Client: The target is ribonuclease T1 from Ophiocordycipitaceae: MQLTLGPLSLVALISALPAEPVARAGTRCGYTWYYDSAVDAASSVACSYVRRGRGTGNYPHQYKNYEHFQFPGTVPPYYEFPLLASGRIYVHGMAAGPDRVIIAYNHRTRFCQPAGQITHTGANGNHFVACSGTS

The starting antibody Fv, numbered sequentially along each chain, is: VH: EVQLVESGGGLVQPGGSLRLSCAASGFTLSRYFMHWVRQAPGKGLEWVASIFLFDGFTSYADSVKGRFTISADTSKNTAYLQMNSLRAEDTAVYYCARQLLRVGGGVGAGPYFDYWGQGTLVTVSS VL: DIQMTQSPSSLSASVGDRVTITCRASQSTYFSVAWYQQKPGKAPKLLIYSDNKLQSGVPSRFSGSRSGTDFTLTISSLQPEDFATYYCQQPDLKPTFGQGTKVEIK

The predicted pose of the binder on its target:
């Protein structure tokens, strides 16, 4: 995420500045706003599980992308992992809620990267719609 | 203390326009999802519109989409509902409501409405 | 859209009674519900959110539970101040409310 606003903004980002611009540091899924730190934490944990061939409860598991979301710079297979409104990291026994991070994992190179965020909020049945940072 | 005060209700003819205000105090309006919910006389509750100023999100019930506009002015800590092309079925008490905020890495949960204003009556009649 | 069917539409009970109100969702297992109390001429008041979590300041005689698409509000020992209309609400992108249950004290 770019945080610079020219020469003046680099100094301002460290000190007690006026409020940052709206919509810059997060993702909205339905009526839940997730800061980038929460999205990144969930994505990192998902990547760790997939790389180790492990999980917690039913997650992460492969996501087939039947909805055809665009995940620029990534290739399947994709995996989904819960993104929780509480800010906690999902573990077995928690309600998974409607929101997910999606990661892409290359089994040959072991490279793992965030792909996007999706949600059941506003979708029919088991379908997904995109969160505000995903197209 | 958290307070929401609606104003701007009144009698208006069909096809007319009205703007409702929701003055918020005790919290920063732009940090919350804000909603309008209405109740026709003797009837139940109907969600109307939502706004989240943090990212510019708005959402509307199908019954009002294209006729109503939700907005807010952060300098006045006030949300608004602009109602155009009013119909008799829009007659209701209009409440503004704040969405419950959860502690943690995310903003919002729900929407569950933890604080409501007293409501303002809109009557659409010839 | 998700419809919430609330039952009963009204009930009469005595102080001290256990009262149960049920709300059924037309579909979906991904959301939790809220419950509101509304007294005549007043705004609704949040009682329960996320199916079973008690809002701050709400007496512990109120509780919520869920079984599949059936959601339940229980008042364990009805008090005189509990006569009101109660609404359930699902929190999807276009939230909807049940039609209400009027609780009358005998």
């Amino acid at each position: 995420m770019q945080l610079t606003l020219g020469p003046l903004s680099l100094v301002a980002l460290i000190s007690a500045l006026p409020a940052e611009p709206v919509a810059r540091a997060g993702t909205r899924c339905g009526y839940t706003w997730y800061y980038d730190s929460a999205v990144d934490a969930a994505s990192s944990v998902a990547c760790s599980y997939v790389r180790r061939g492990r999980g917690t409860g039913n997650y992460p598991h492969q996501y087939k992308n039947y909805e055809h979301f665009q995940f620029p710079g990534t290739v399947p297979p994709y995996y989904e992992f819960p993104l929780l409104a509480s800010g906690r990291i999902y573990v077995h026994g928690m309600a998974a809620g409607p929101d997910r991070v999606i990661i892409a994992y290359n089994h040959r190179t072991r490279f793992c990267q965030p792909a996007g965020q999706i949600t059941h909020t506003g979708a029919n049945g088991n379908h997904f719609v995109a969160c505000s940072g995903t197209s | 203390e958290v307070q929401l005060v609606e104003s701007g209700g009144g009698l208006v003819q069909p096809g007319g326009s009205l703007r409702l205000s929701c003055a918020a105090s005790g919290f920063t309006l732009s940090r919350y999802f804000m909603h309008w919910v209405r109740q026709a006389p003797g009837k139940g509750l109907e969600w109307v519109a939502s706004i989240f100023l943090f990212d510019g999100f708005t959402s509307y019930a199908d019954s009002v989409k294209g006729r109503f506009t939700i907005s807010a002015d952060t300098s006045k800590n006030t949300a608004y509902l602009q109602m155009n092309s009013l119909r008799a079925e829009d007659t209701a008490v209009y409440y503004c409501a704040r969405q419950l905020l959860r502690v943690g890495g995310g903003v919002g949960a729900g929407p569950y409405f933890d604080y409501w204003g007293q409501g303002t009556l809109v009557t659409v009649s010839s | 859209d998700i419809q919430m069917t609330q039952s009963p539409s009204s009930l009469s009970a005595s102080v001290g009674d256990r009262v149960t109100i049920t709300c059924r969702a037309s579909q979906s297992t991904y959301f939790s519900v809220a419950w509101y109390q509304q007294k005549p001429g007043k705004a609704p008041k949040l009682l329960i959110y996320s199916d079973n979590k008690l809002q701050s300041g709400v007496p512990s005689r109120f509780s919520g539970s869920r079984s599949g698409t059936d959601f339940t509000l229980t008042i364990s020992s009805l008090q005189p101040e509990d006569f009101a209309t109660y609404y359930c609400q699902q929190p999807d992108l276009k939230p909807t409310f049940g039609q209400g249950t009027k609780v009358e004290i005998k």

Consultant: The structures here are models, and every effect on binding is a prediction, not a measurement.

Client: True or false: H:Phe33Leu is predicted to strengthen binding.

Consultant: False; predicted binding gets much weaker. In CDR-H1, phenylalanine lies against target Arg28 and Tyr31. Leucine keeps only Tyr31, and the binding pose shifts. A flat aromatic ring probably bridges the two better.

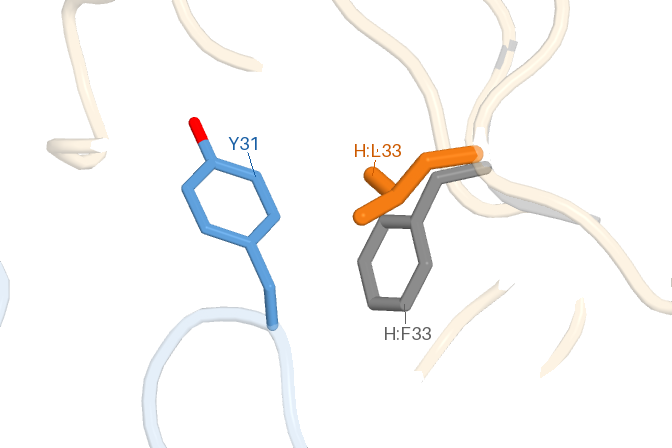
H:Phe33Leu beside target Tyr31, with the old binder overlaid on the new pose, the old side chain gray, the new orange and the target blue. These views use one predicted model apiece and draw its polar contacts as dashes; the text follows the consensus of the predictions, so the two can differ.

Client: Is the H:Phe54Arg variant predicted to strengthen or weaken binding?

Consultant: Strengthen it, making this the best design so far. This CDR-H2 position keeps its contact with target Trp33 and loses Val22. Arginine can pair well with aromatic rings, but the contacts alone don't explain the gain.

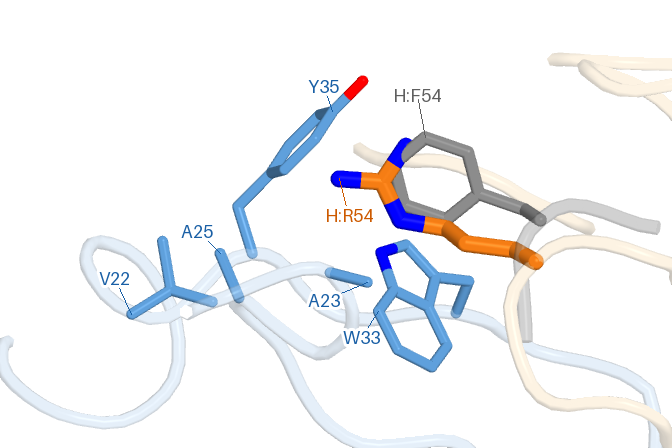
H:Phe54Arg with target Val22, Trp33 and Tyr35.

Client: Any binding penalty from H:Asp55Thr?

Consultant: Yes, a predicted penalty. This CDR-H2 aspartate forms a salt bridge with target Arg28 and rests against Trp33. Uncharged threonine only grazes both, so the lost charge pairing is a likely cause.

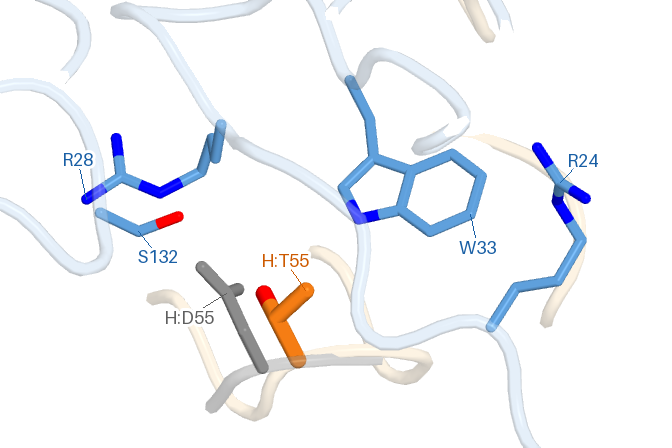
H:Asp55Thr near target Arg28 and Trp33.

Client: Verdict on H:Gly106Gln?

Consultant: Neutral, as modelled, so it isn't kept. In CDR-H3, glycine just brushes target Trp33 and Ala85. Glutamine reaches Tyr34 and Ala85 and hydrogen-bonds to the Tyr35 backbone. H:Arg54 also gains a hydrogen bond to target Tyr35, while H:Asp55 loses its packing against Arg28. The added contacts bring no net benefit.

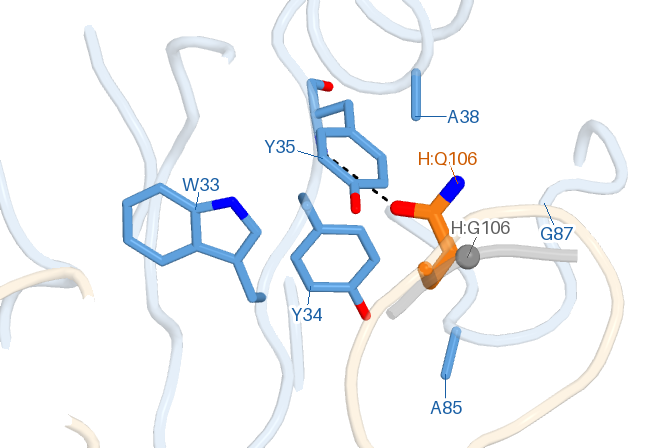
H:Gly106Gln among target Tyr34, Tyr35 and Ala85.

Client: True or false: H:Gln99His should strengthen binding.

Consultant: False; it is predicted to get far weaker. This CDR-H3 glutamine hydrogen-bonds to the backbone of target Tyr31, whereas histidine merely leans on that residue. The pose moves and H:Ser50 loses its own hold on Tyr31, despite new packing elsewhere against target Arg28 and Trp33. The rigid ring probably can't reproduce glutamine's bonding geometry.

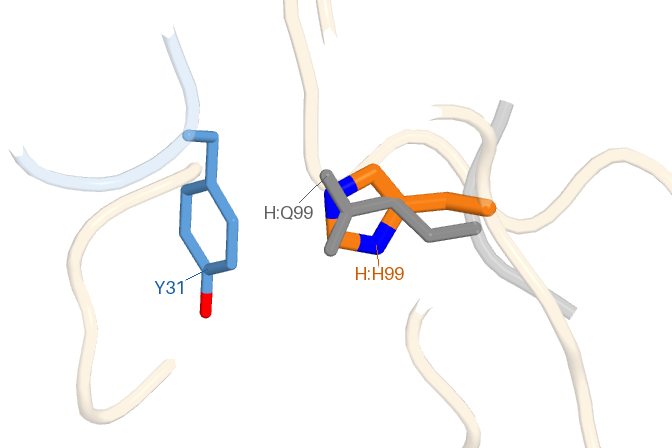
H:Gln99His at target Tyr31, with the old binder overlaid on the new pose.

Client: Is H:Ala109Gly expected to strengthen or weaken binding?

Consultant: Neither; predicted binding stays about the same, and the mutation is set aside. This CDR-H3 alanine only skims target Tyr31 and Thr32, and glycine skims Thr32 alone. H:Val107 loses its hold on target Trp33, and H:Asp55 its packing against Arg28, with no evident cost.

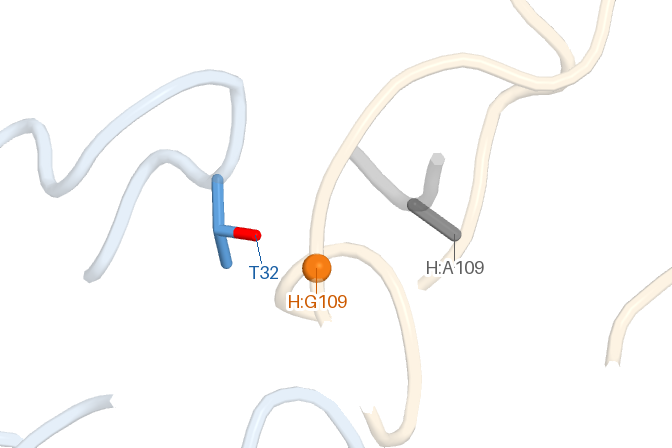
H:Ala109Gly near target Thr32, with the old binder overlaid on the new pose.

Client: Would L:Asp92Thr carry a binding penalty?

Consultant: Yes, the models predict one. The CDR-L3 aspartate hydrogen-bonds to the backbone of target Gly122; threonine loses that bond and hardly reaches Tyr31. H:Val107 also trades target Trp33 for Ala95. Aspartate's carboxylate seems better placed to accept the backbone bond.

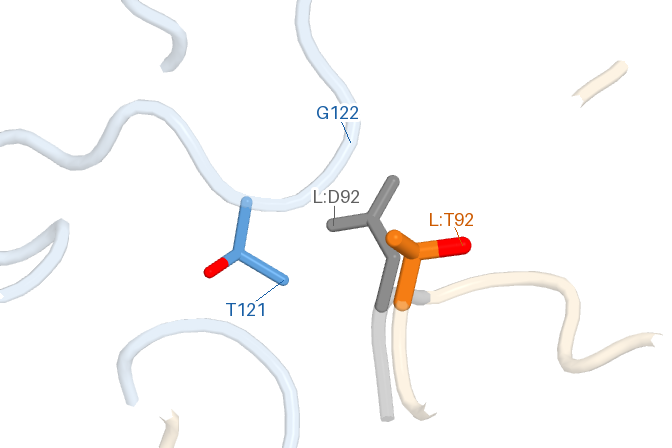
L:Asp92Thr beside target Thr121 and Gly122.

Client: Your verdict on H:Ala109Gly/L:Pro95Ile?

Consultant: Predicted to be beneficial, and both mutations enter the best design so far. In CDR-L3, isoleucine settles against target Tyr31, which proline scarcely touched. H:Gly109 makes only glancing contact with target Ala85. Since the glycine alone was neutral, the new hydrophobic contact is the likelier cause, though the two may cooperate.

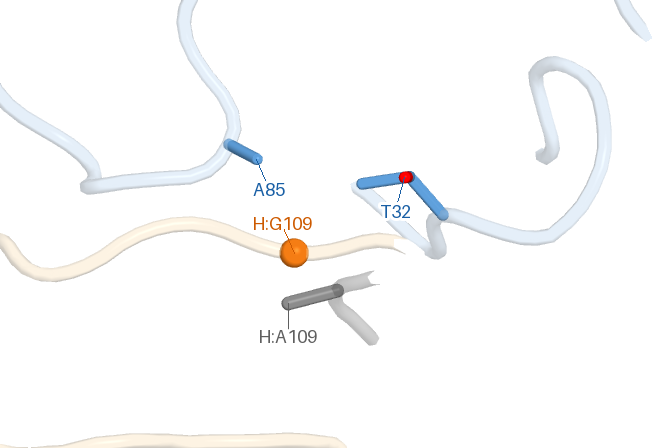
H:Ala109Gly with target Thr32 and Ala85.

Client: True or false: L:Phe31Asn improves predicted binding.

Consultant: False; it is essentially unchanged, so phenylalanine stays. In this model the CDR-L1 ring has no consistent target contact. Asparagine meets target Pro98 and hydrogen-bonds to Thr121, but that bond may simply replace one with water.

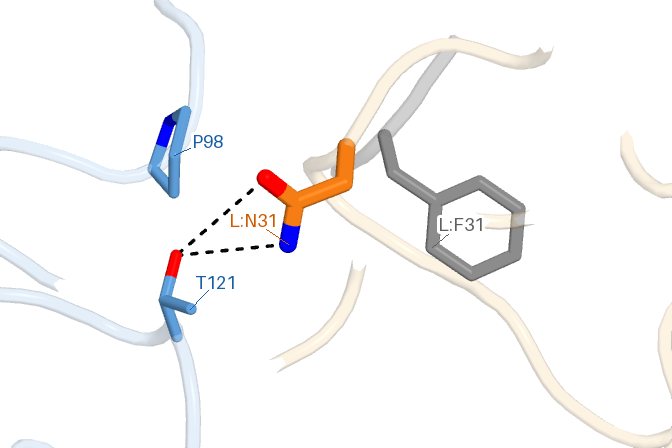
L:Phe31Asn next to target Pro98 and Thr121.

Client: On the current background, is H:Gly106Gln predicted to strengthen or weaken binding?

Consultant: Strengthen it, and it joins the best design so far. Where glycine had no stable contact, glutamine lies against target Tyr34, Ala85 and Gly87, with hydrogen bonds to the Tyr35 and Ala85 backbones. H:Gly105 gains backbone bonds to target Ala85 and Ser86, and H:Arg102 bonds to Tyr35. This mutation was neutral before H:Ala109Gly/L:Pro95Ile, which suggests that pair lets CDR-H3 settle differently.

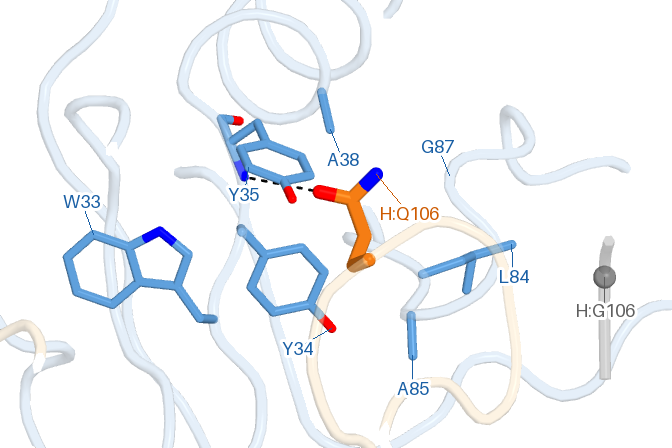
H:Gly106Gln among target Tyr34, Tyr35, Ala85 and Gly87, with the old binder overlaid on the new pose.

Client: Any binding penalty from H:Phe33Ile/L:Leu93Phe?

Consultant: Yes, a large predicted one. H:Ile33 keeps target Tyr31 but drops Arg28 and Thr32. In CDR-L3, L:Phe93 retains its backbone bond to target Tyr31 and its contact with Gly122, yet stops packing against Tyr31 and Thr121. H:Ser50, H:Arg102 and H:Gly105 each lose a hydrogen bond too. The result echoes H:Phe33Leu, but either mutation could be responsible.

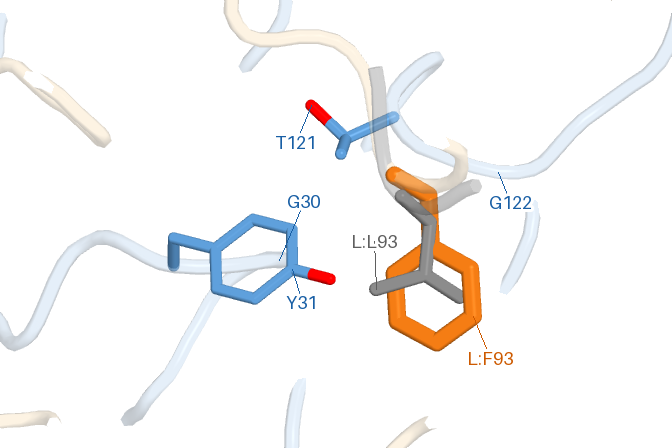
L:Leu93Phe near target Tyr31, Thr121 and Gly122.

Client: Verdict on H:Asp55Glu/H:Phe57Gly?

Consultant: Strongly detrimental, in the prediction. Glutamate keeps the salt bridge to target Arg28 and adds a hydrogen bond to Ser132, but leaves Trp33. Glycine removes a CDR-H2 ring that lay against target Arg28 and Tyr31. H:Ser59 takes over H:Ser50's bond to Tyr31, and CDR-H3 loses bonds to target Tyr35 and Ala85. The missing ring is a plausible cause, although neither mutation is tested alone.

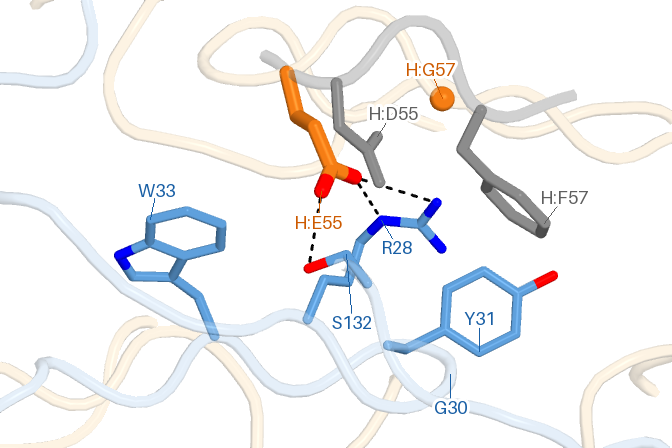
H:Asp55Glu/H:Phe57Gly with target Arg28, Tyr31, Trp33 and Ser132.

Client: True or false: H:Asp55Trp/H:Gln106Met is expected to strengthen binding.

Consultant: False; modelled binding falls sharply. Tryptophan covers target Gly26, Arg28 and Trp33 but cannot form the salt bridge. Methionine still touches target Tyr34 and Ala85 but loses Gly87 and both of glutamine's hydrogen bonds, and the bonds from H:Arg102 and H:Gly105 go too. Hydrophobic bulk seems a poor substitute for these polar links, though the blame can't be divided.

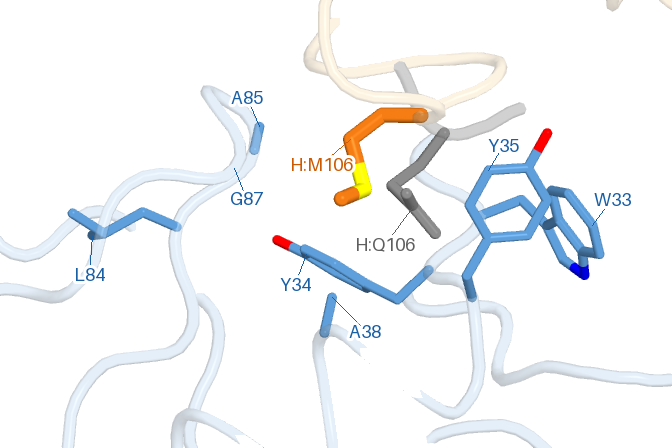
H:Asp55Trp/H:Gln106Met, showing position 106 with target Tyr34, Tyr35 and Ala85.

Client: Is H:Val107Thr/L:Ile95Ser predicted to strengthen or weaken binding?

Consultant: Weaken it greatly. In CDR-H3, valine nestles against target Trp33 and Tyr35 and makes a backbone bond with Trp33, while L:Ile95 rests on target Tyr31. Neither polar replacement holds a lasting contact, and H:Arg102 and H:Gly105 lose hydrogen bonds. These aromatic surfaces probably favor hydrophobic partners, but the two effects aren't separated.

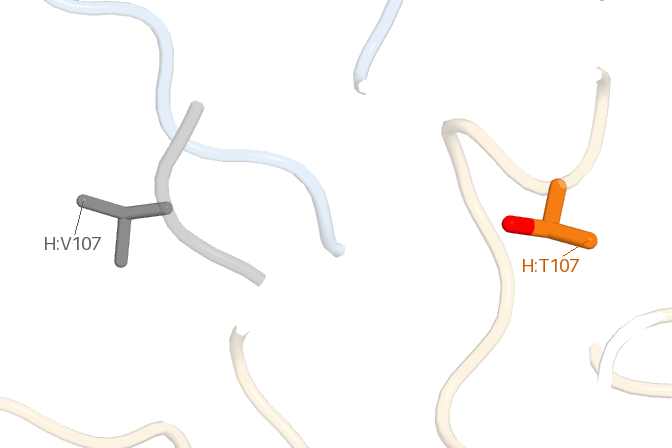
H:Val107Thr, with the old binder overlaid on the new pose and no target residue close enough to draw.

Client: Which design comes out best overall?

Consultant: The one carrying H:Phe54Arg/H:Gly106Gln/H:Ala109Gly/L:Pro95Ile. It is predicted to bind far better than the start, with a confidently modelled interface: VH: EVQLVESGGGLVQPGGSLRLSCAASGFTLSRYFMHWVRQAPGKGLEWVASIFLRDGFTSYADSVKGRFTISADTSKNTAYLQMNSLRAEDTAVYYCARQLLRVGGQVGGGPYFDYWGQGTLVTVSS VL: DIQMTQSPSSLSASVGDRVTITCRASQSTYFSVAWYQQKPGKAPKLLIYSDNKLQSGVPSRFSGSRSGTDFTLTISSLQPEDFATYYCQQPDLKITFGQGTKVEIK

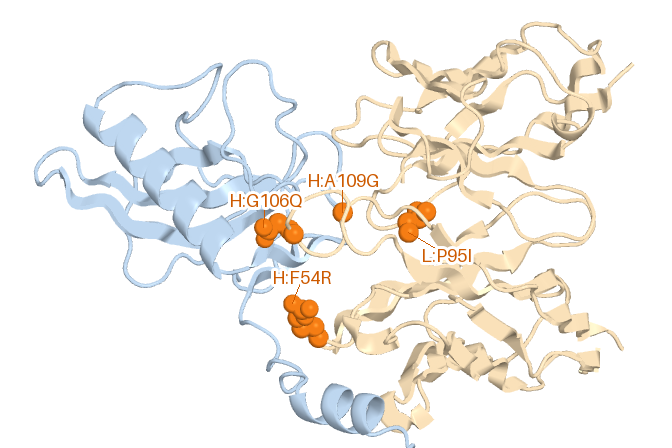
The whole final complex, with the target pale blue, the binder pale orange and side chains that differ from the start as orange spheres.

Client: What does this target want from a binder?

Consultant: The predictions favor enclosing target Tyr31 with aromatic rings at H:Phe33 and H:Phe57, aliphatic side chains at L:Leu93 and L:Ile95, and hydrogen bonds from H:Ser50 and H:Gln99. Target Arg28 suits those same two rings plus the negative charge of H:Asp55. At target Trp33, the favored design places H:Phe52, H:Arg54 and hydrophobic H:Val107.

The models also favor polar side chains that reach the target's backbone: L:Asp92 to Gly122, and H:Gln106 to Tyr35, the latter helping only once H:Gly109 and L:Ile95 are present.

They disfavor shrinking the rings around target Arg28, removing the charge at H:55, swapping out the backbone-bonding side chains, or making the hydrophobic contacts polar, though several of these lessons rest on paired mutations. Extra contacts alone don't guarantee better predicted binding.